The target was a putative bacilliredoxin of the YphP/YqiW family from Chitinophaga, and the binder was a nanobody.

Target sequence: MPYSPLLIKPFRDELMDVGVKELLTPEEVDKIMAQDGTTLVVINSVCGCAAGMARPAIRMVMENAGVKKPDRVVSVFAGQDLEATARFRNYIADIPPSSPSIAMFKDRELIYFLPKHRIEGRDAHALAEELTGVFEEFLAV

Starting nanobody: QLQLVESGGGLVQAGGSMRLSCAASRNIRYLIVGWHRQAPGKQRELVAKIFGSRTTYADSVKGRFTISRDNTKNTVYLQMNSLKVEDTAVYYCAAYLYGMESPYWGQGTQVTVSS

The predicted pose of the binder on its target:
């Protein structure tokens, strides 16, 4: 059962405040996933490692003007926006579900996936550095 | 939905050479691709991997094995020279999506080195 909208509003706002676009419906997911170029997809969660590691890392990257960023940075909210999350996971159907997680696509190909177990227990700064390195590797070409 | 198909294995005399191929069903340019091997009764071990232009080799094969990639054919190769009986194993192609621990695996190809 999804949490009350009031309880999760801060978790949505944390990403939206730094320019992440929430995908709330399967149709919105399909529109984004049909586009070429680069897309970072954040699978948001109420989990403590999303709050302590994933969302802070996204904020660090998005607020750093010196970091080149994907053409689109979007999110789906696991456990809350059930249909949108399920639709996104169909695009990565061969990857076991985990939340939070982070995926990156280039020209509609999955090129990076960071599952929950690689997020939990890590310093948010270390995650931000990993994301920056991924952007440098895949956006430079 | 990445599929990997190994080929090129077989029987070879010690001191000989063999080239393994791993054909991928889609673009591998952005993946870490590698060769692992599993001898009877042993754990699967990394032999070599390639990411972009960067290569890494197990100590036991350095100087004898060369990994390379042809992105236009979505294929990775393992050139094995100066083969030894202890190189006998099933060789597996693996592709790692960056960030993941669990690779996509091929079916494996047997390499048997006779004395």

The site centred on a target strand carrying L110, I111, Y112 and F113, bordered by hydrophobic I95 and F138 and by charged residues, including D94, E109, R118 and E137. The nanobody's CDR3 loop lay against this strand, with CDR1 and CDR2 at the edges. Numbering is sequential along each chain and follows no antibody scheme.

All structures and outcomes here are model predictions, not experimental results. Each trial was built on the best design so far, called the current lead.

## Trial 1: F51L and M100A

The binder's F51, in CDR2, rested against target E137 and F138, while M100, in CDR3, touched I95, F113 and P115. Carrying F51L and M100A, the binder was predicted to bind more weakly than the current lead. No reliable pose emerged. Alanine may have left a hydrophobic patch uncovered, but the swaps were not tested separately.

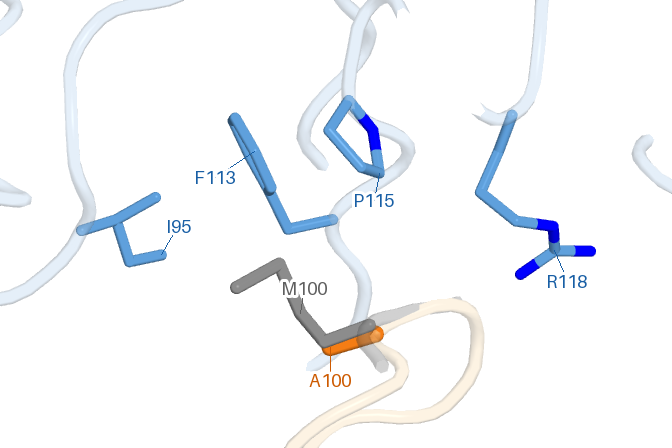
M100A near target I95, F113, P115 and R118, with the old side chain gray, the new one orange and target residues blue. The close-ups each come from a single predicted structure, whose polar contacts are dashed; only those that persist from model to model count as bonds in the text.

## Trial 2: R26I

R26, in CDR1, only grazed target E109. In the computational screen, R26I was predicted to weaken binding. The variant could not be placed confidently. So faint a contact hardly explains the loss, although a positive charge may suit this acidic edge.

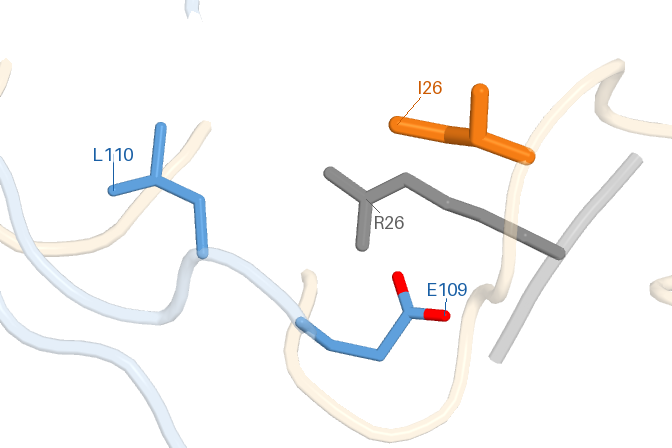
R26I beside target E109 and L110.

## Trial 3: F51H

F51H put a smaller, more polar ring where phenylalanine met target E137 and F138. For this binder, the swap was modelled as roughly binding-neutral, and it was not kept. Histidine only brushed those residues, while binder Y30 left F138 and gained a hydrogen bond to target D107. Close packing at position 51 seemed dispensable.

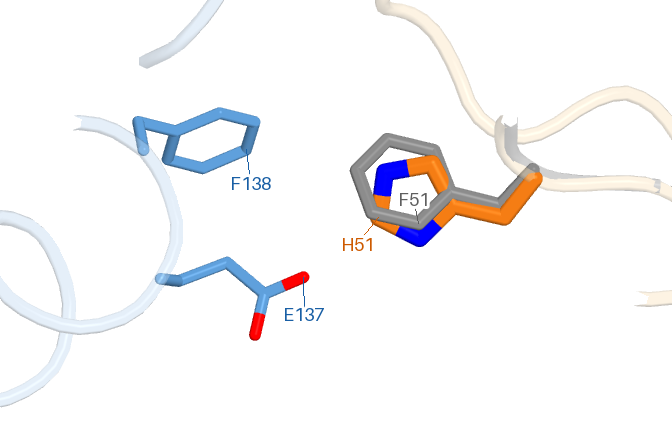
F51H near target E137 and F138, with the old binder laid onto the new pose.

## Trial 4: F51S and R54Y

In CDR2, F51S removed the ring beside target E137 and F138, and R54Y removed the arginine that formed a salt bridge with E137. Against the target, this form was predicted to perform worse than the current lead. Its pose was uncertain. Losing the charge pair is one plausible cause.

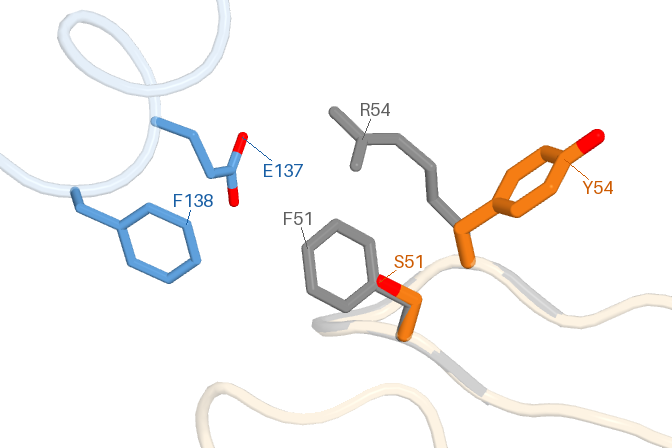
F51S and R54Y near target E137 and F138, with the variant laid onto the earlier pose.

## Trial 5: G99F

The backbone of G99, in CDR3, formed a hydrogen bond with target R118. Once G99F was in the sequence, computed affinity was lower. No dependable pose was found. The loop probably needed glycine's small size or backbone freedom here.

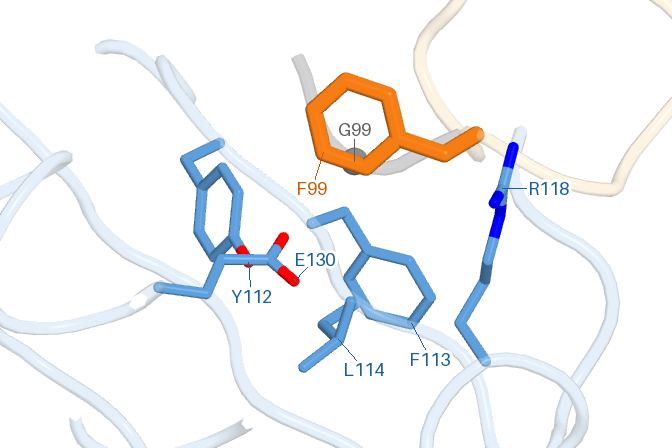
G99F among target Y112, F113, L114, R118 and E130.

## Trial 6: Y104A

Y104, in CDR3, leaned on target D94 and hydrogen-bonded to it. Carrying Y104A, the binder formed a predicted interaction that about matched that of the current lead, which stayed in place. Alanine made no steady contact, but binder R26 gained a salt bridge with D94, perhaps compensating.

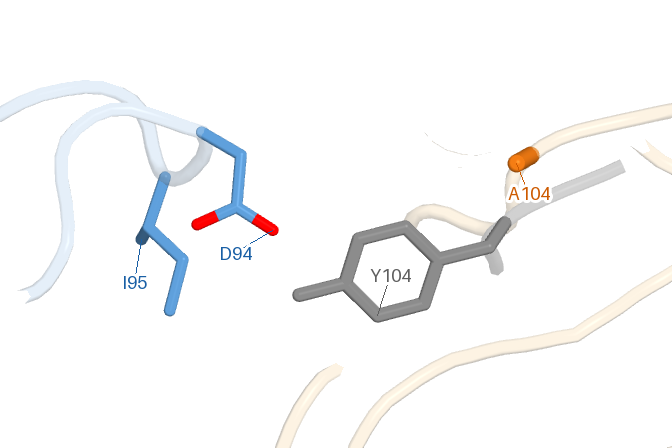
Y104A beside target D94 and I95.

## Trial 7: R26P and Y30D

In CDR1, R26 skimmed target E109, and Y30 lay against K106, I111 and F138. Together, R26P and Y30D were predicted to weaken binding. The complex had no convincing pose. Proline may have distorted the loop, or aspartate may have suited the hydrophobic neighbours poorly.

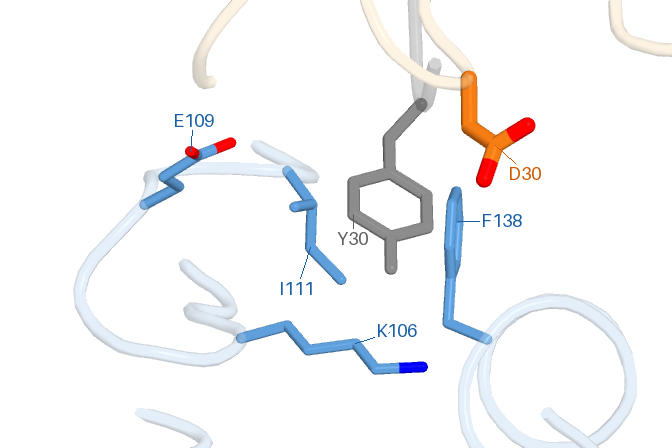
Y30D near target K106, E109, I111 and F138, with the variant laid onto the earlier pose.

## Trial 8: R54Y and E101Y

Binder R54 paired with target E137, and E101, in CDR3, rested against R118. For this binder, R54Y with E101Y hindered modelled binding. No trustworthy pose resulted. Each tyrosine removed a charge opposite to that of its target neighbour, so either could have contributed.

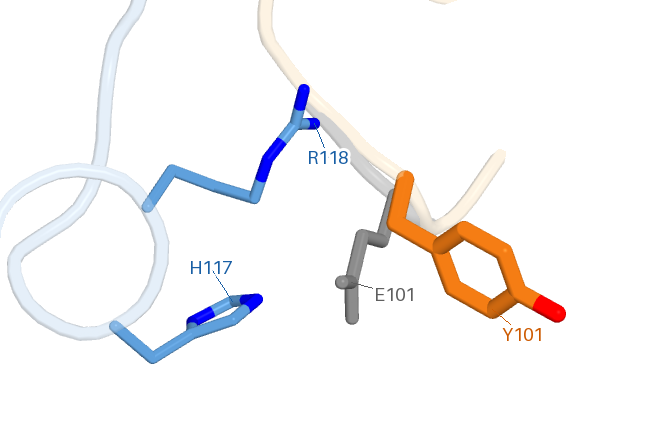
E101Y beside target H117 and R118.

## Trial 9: Y30I

Y30I replaced the binder ring that touched target K106, I111 and F138. Against the target, the Y30I form performed worse than the current lead in the prediction. Its placement was unresolved. Hydrophobicity alone was apparently insufficient, which suggests a role for tyrosine's reach, flat ring or hydroxyl.

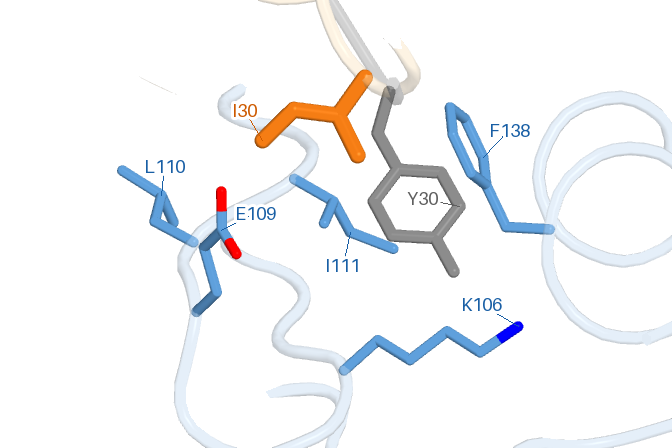
Y30I among target K106, E109, L110, I111 and F138.

## Trial 10: R26M and G99T

Binder R26 lay just within reach of target E109, while the G99 backbone bonded to R118. Once R26M and G99T were in the sequence, expected affinity fell. No clear pose emerged. Both positions had already fared poorly when changed alone, so the lost charge and the added bulk were both plausible causes.

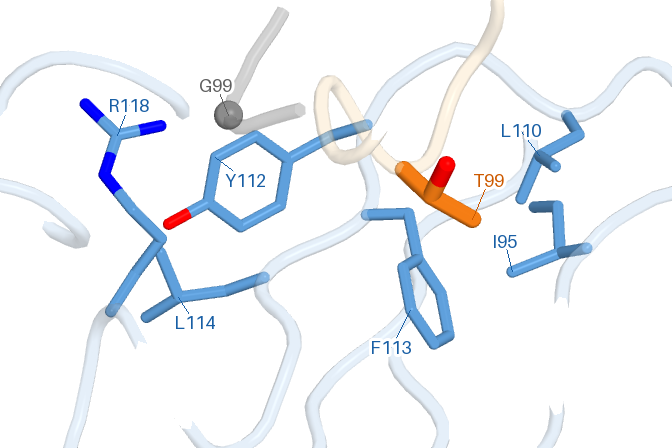
G99T near target I95, L110, Y112, F113, L114 and R118, with the variant laid onto the earlier pose.

## Trial 11: Y96R and S102T

Neither Y96 nor S102, both in CDR3, touched the target steadily. Carrying Y96R and S102T, the binder formed a stronger predicted interaction than the current lead did, and both swaps were carried forward. The new residues made no steady contact either, so contacts do not explain the gain. An effect on loop shape or overall charge is possible.

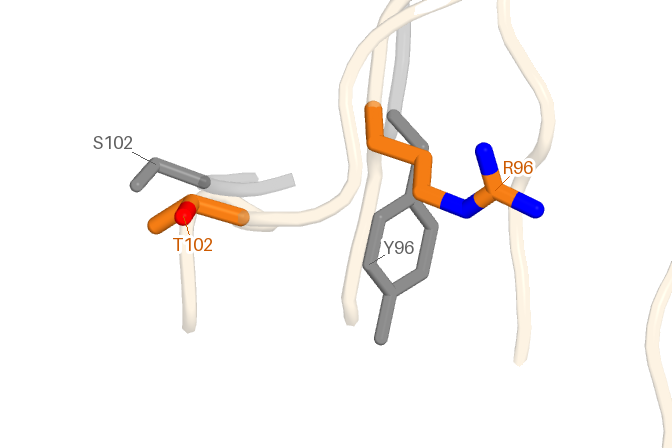
Y96R and S102T, with no target residue close enough to be drawn.

## Trial 12: I28V and L97F

In the current lead, I28 in CDR1 had no lasting target contact, while L97 in CDR3 touched target L110 and I111. In the screen, I28V with L97F was predicted to strengthen binding, and both were kept.

V28 also lacked steady contact, while F97 settled against I95 and L110. Binder R26 gained packing against target D94 and L110 and a hydrogen bond to the Y91 backbone. Meanwhile, D94 lost its contact with binder Q1 and its hydrogen bond from Y104. The larger ring may have fitted the hydrophobic patch better, although neither swap was isolated.

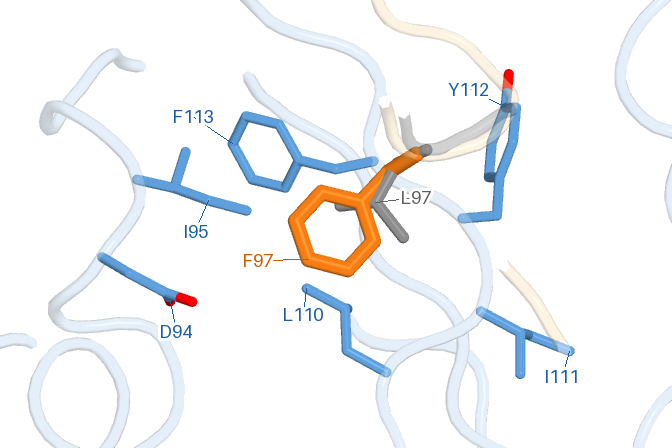
L97F among target D94, I95, L110, I111, Y112 and F113.

## Trial 13: F97I and M100L

Binder F97 touched target I95 and L110, while M100 lay against F113 and shared a backbone hydrogen bond with it. For this binder, F97I with M100L was computed to be about binding-neutral, and the current lead stood.

I97 contacted L110, I111 and Y112, and L100 contacted I95, F113 and P115 without the backbone bond. Binder Y104 regained its hydrogen bond to D94, but R26 lost its hold on Y91 and D94. One set of contacts seemingly offset the other.

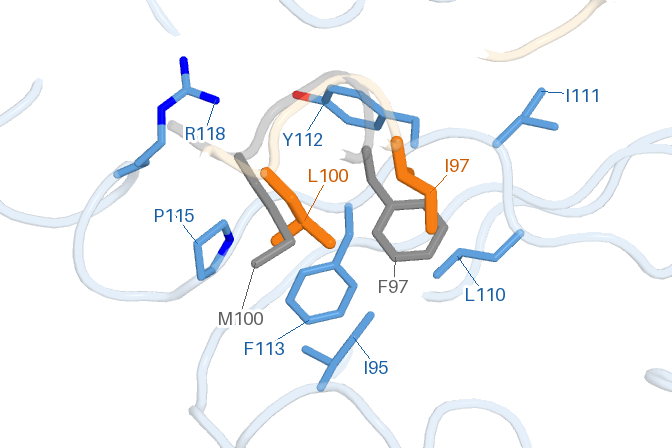
F97I and M100L among target I95, L110, I111, Y112, F113, P115 and R118.

## Trial 14: F51E

F51E put an acid in place of the CDR2 ring that still rested on target E137 and F138. Against the target, this form was predicted to perform better than the current lead, and it took over that role.

E51 made no steady contact, while binder M100 gained one with target I95. Repulsion from E137 may have eased CDR2 away and let CDR3 settle, though this is uncertain. As with histidine, the original packing appeared unnecessary.

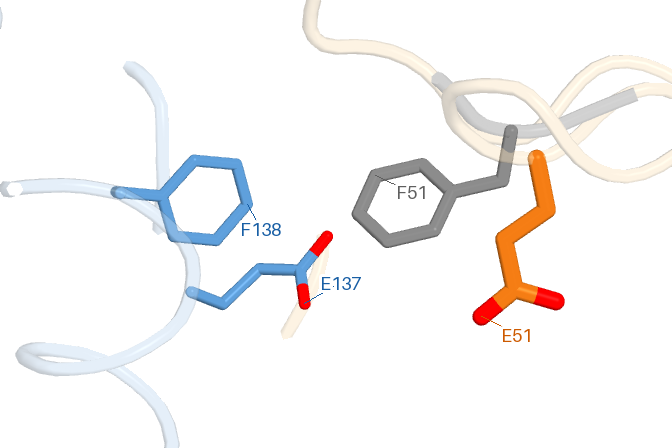
F51E near target E137 and F138.

## Trial 15: Y30N and Y98F

Binder Y30 now touched target E109 and I111. Y98, in CDR3, lay against Y112 and F138 and bonded backbone to backbone with F113. Once Y30N and Y98F were in the sequence, predicted affinity was lower, and neither was kept.

N30 hydrogen-bonded to E109 and still touched I111, while F98 preserved the contacts of Y98. Loss of the ring at position 30 would fit the earlier swaps there, but the missing hydroxyl at 98 cannot be excluded as a cause.

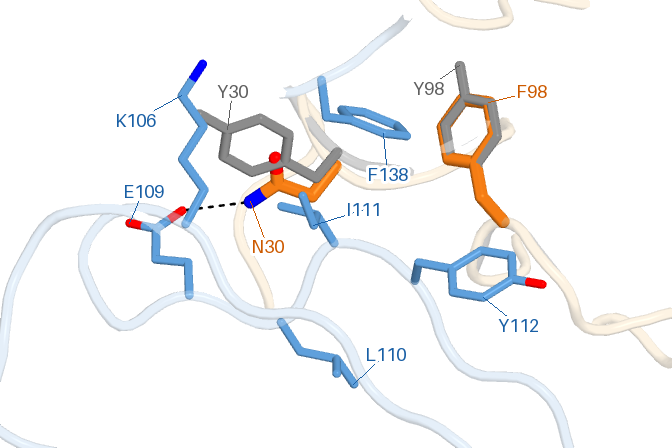
Y98F and Y30N among target K106, E109, L110, I111, Y112 and F138.

## The final design and what the target wants

The best design came from trial 14 and carried I28V, F51E, Y96R, L97F and S102T. It was predicted to bind far better than the starting nanobody, with moderate confidence in its modelled interface.

Final nanobody: QLQLVESGGGLVQAGGSMRLSCAASRNVRYLIVGWHRQAPGKQRELVAKIEGSRTTYADSVKGRFTISRDNTKNTVYLQMNSLKVEDTAVYYCAARFYGMETPYWGQGTQVTVSS

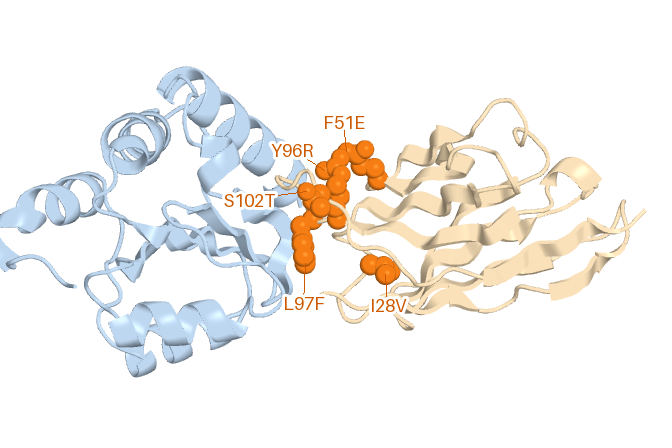
The whole final complex, with the target pale blue, the binder pale orange and side chains that differ from the start as orange spheres.

The predictions favor a hydrophobic CDR3 laid along the target strand. Binder F97 covered target I95 and L110, M100 covered I95 and F113, and Y98 met Y112 and F138 while pairing with the F113 backbone. Isoleucine at 97 with leucine at 100 served about as well. Next to this core, the predictions favor glycine at 99 and, less certainly, glutamate at 101, which held target R118 through a backbone hydrogen bond and a salt bridge, respectively.

In CDR1, they favor arginine at 26, facing target D94 and Y91, and tyrosine at 30, against E109 and I111. Neither position 51 nor 104 needed an aromatic ring, and glutamate was preferred at 51. R96 and T102 helped as a pair without steady target contact.

The swaps most clearly to avoid are isoleucine at 26 or 30 and a bulky residue at 99. Shrinking M100 to alanine or removing the charge of R54 or E101 also looks unfavorable in the predictions, although that evidence came only from paired swaps.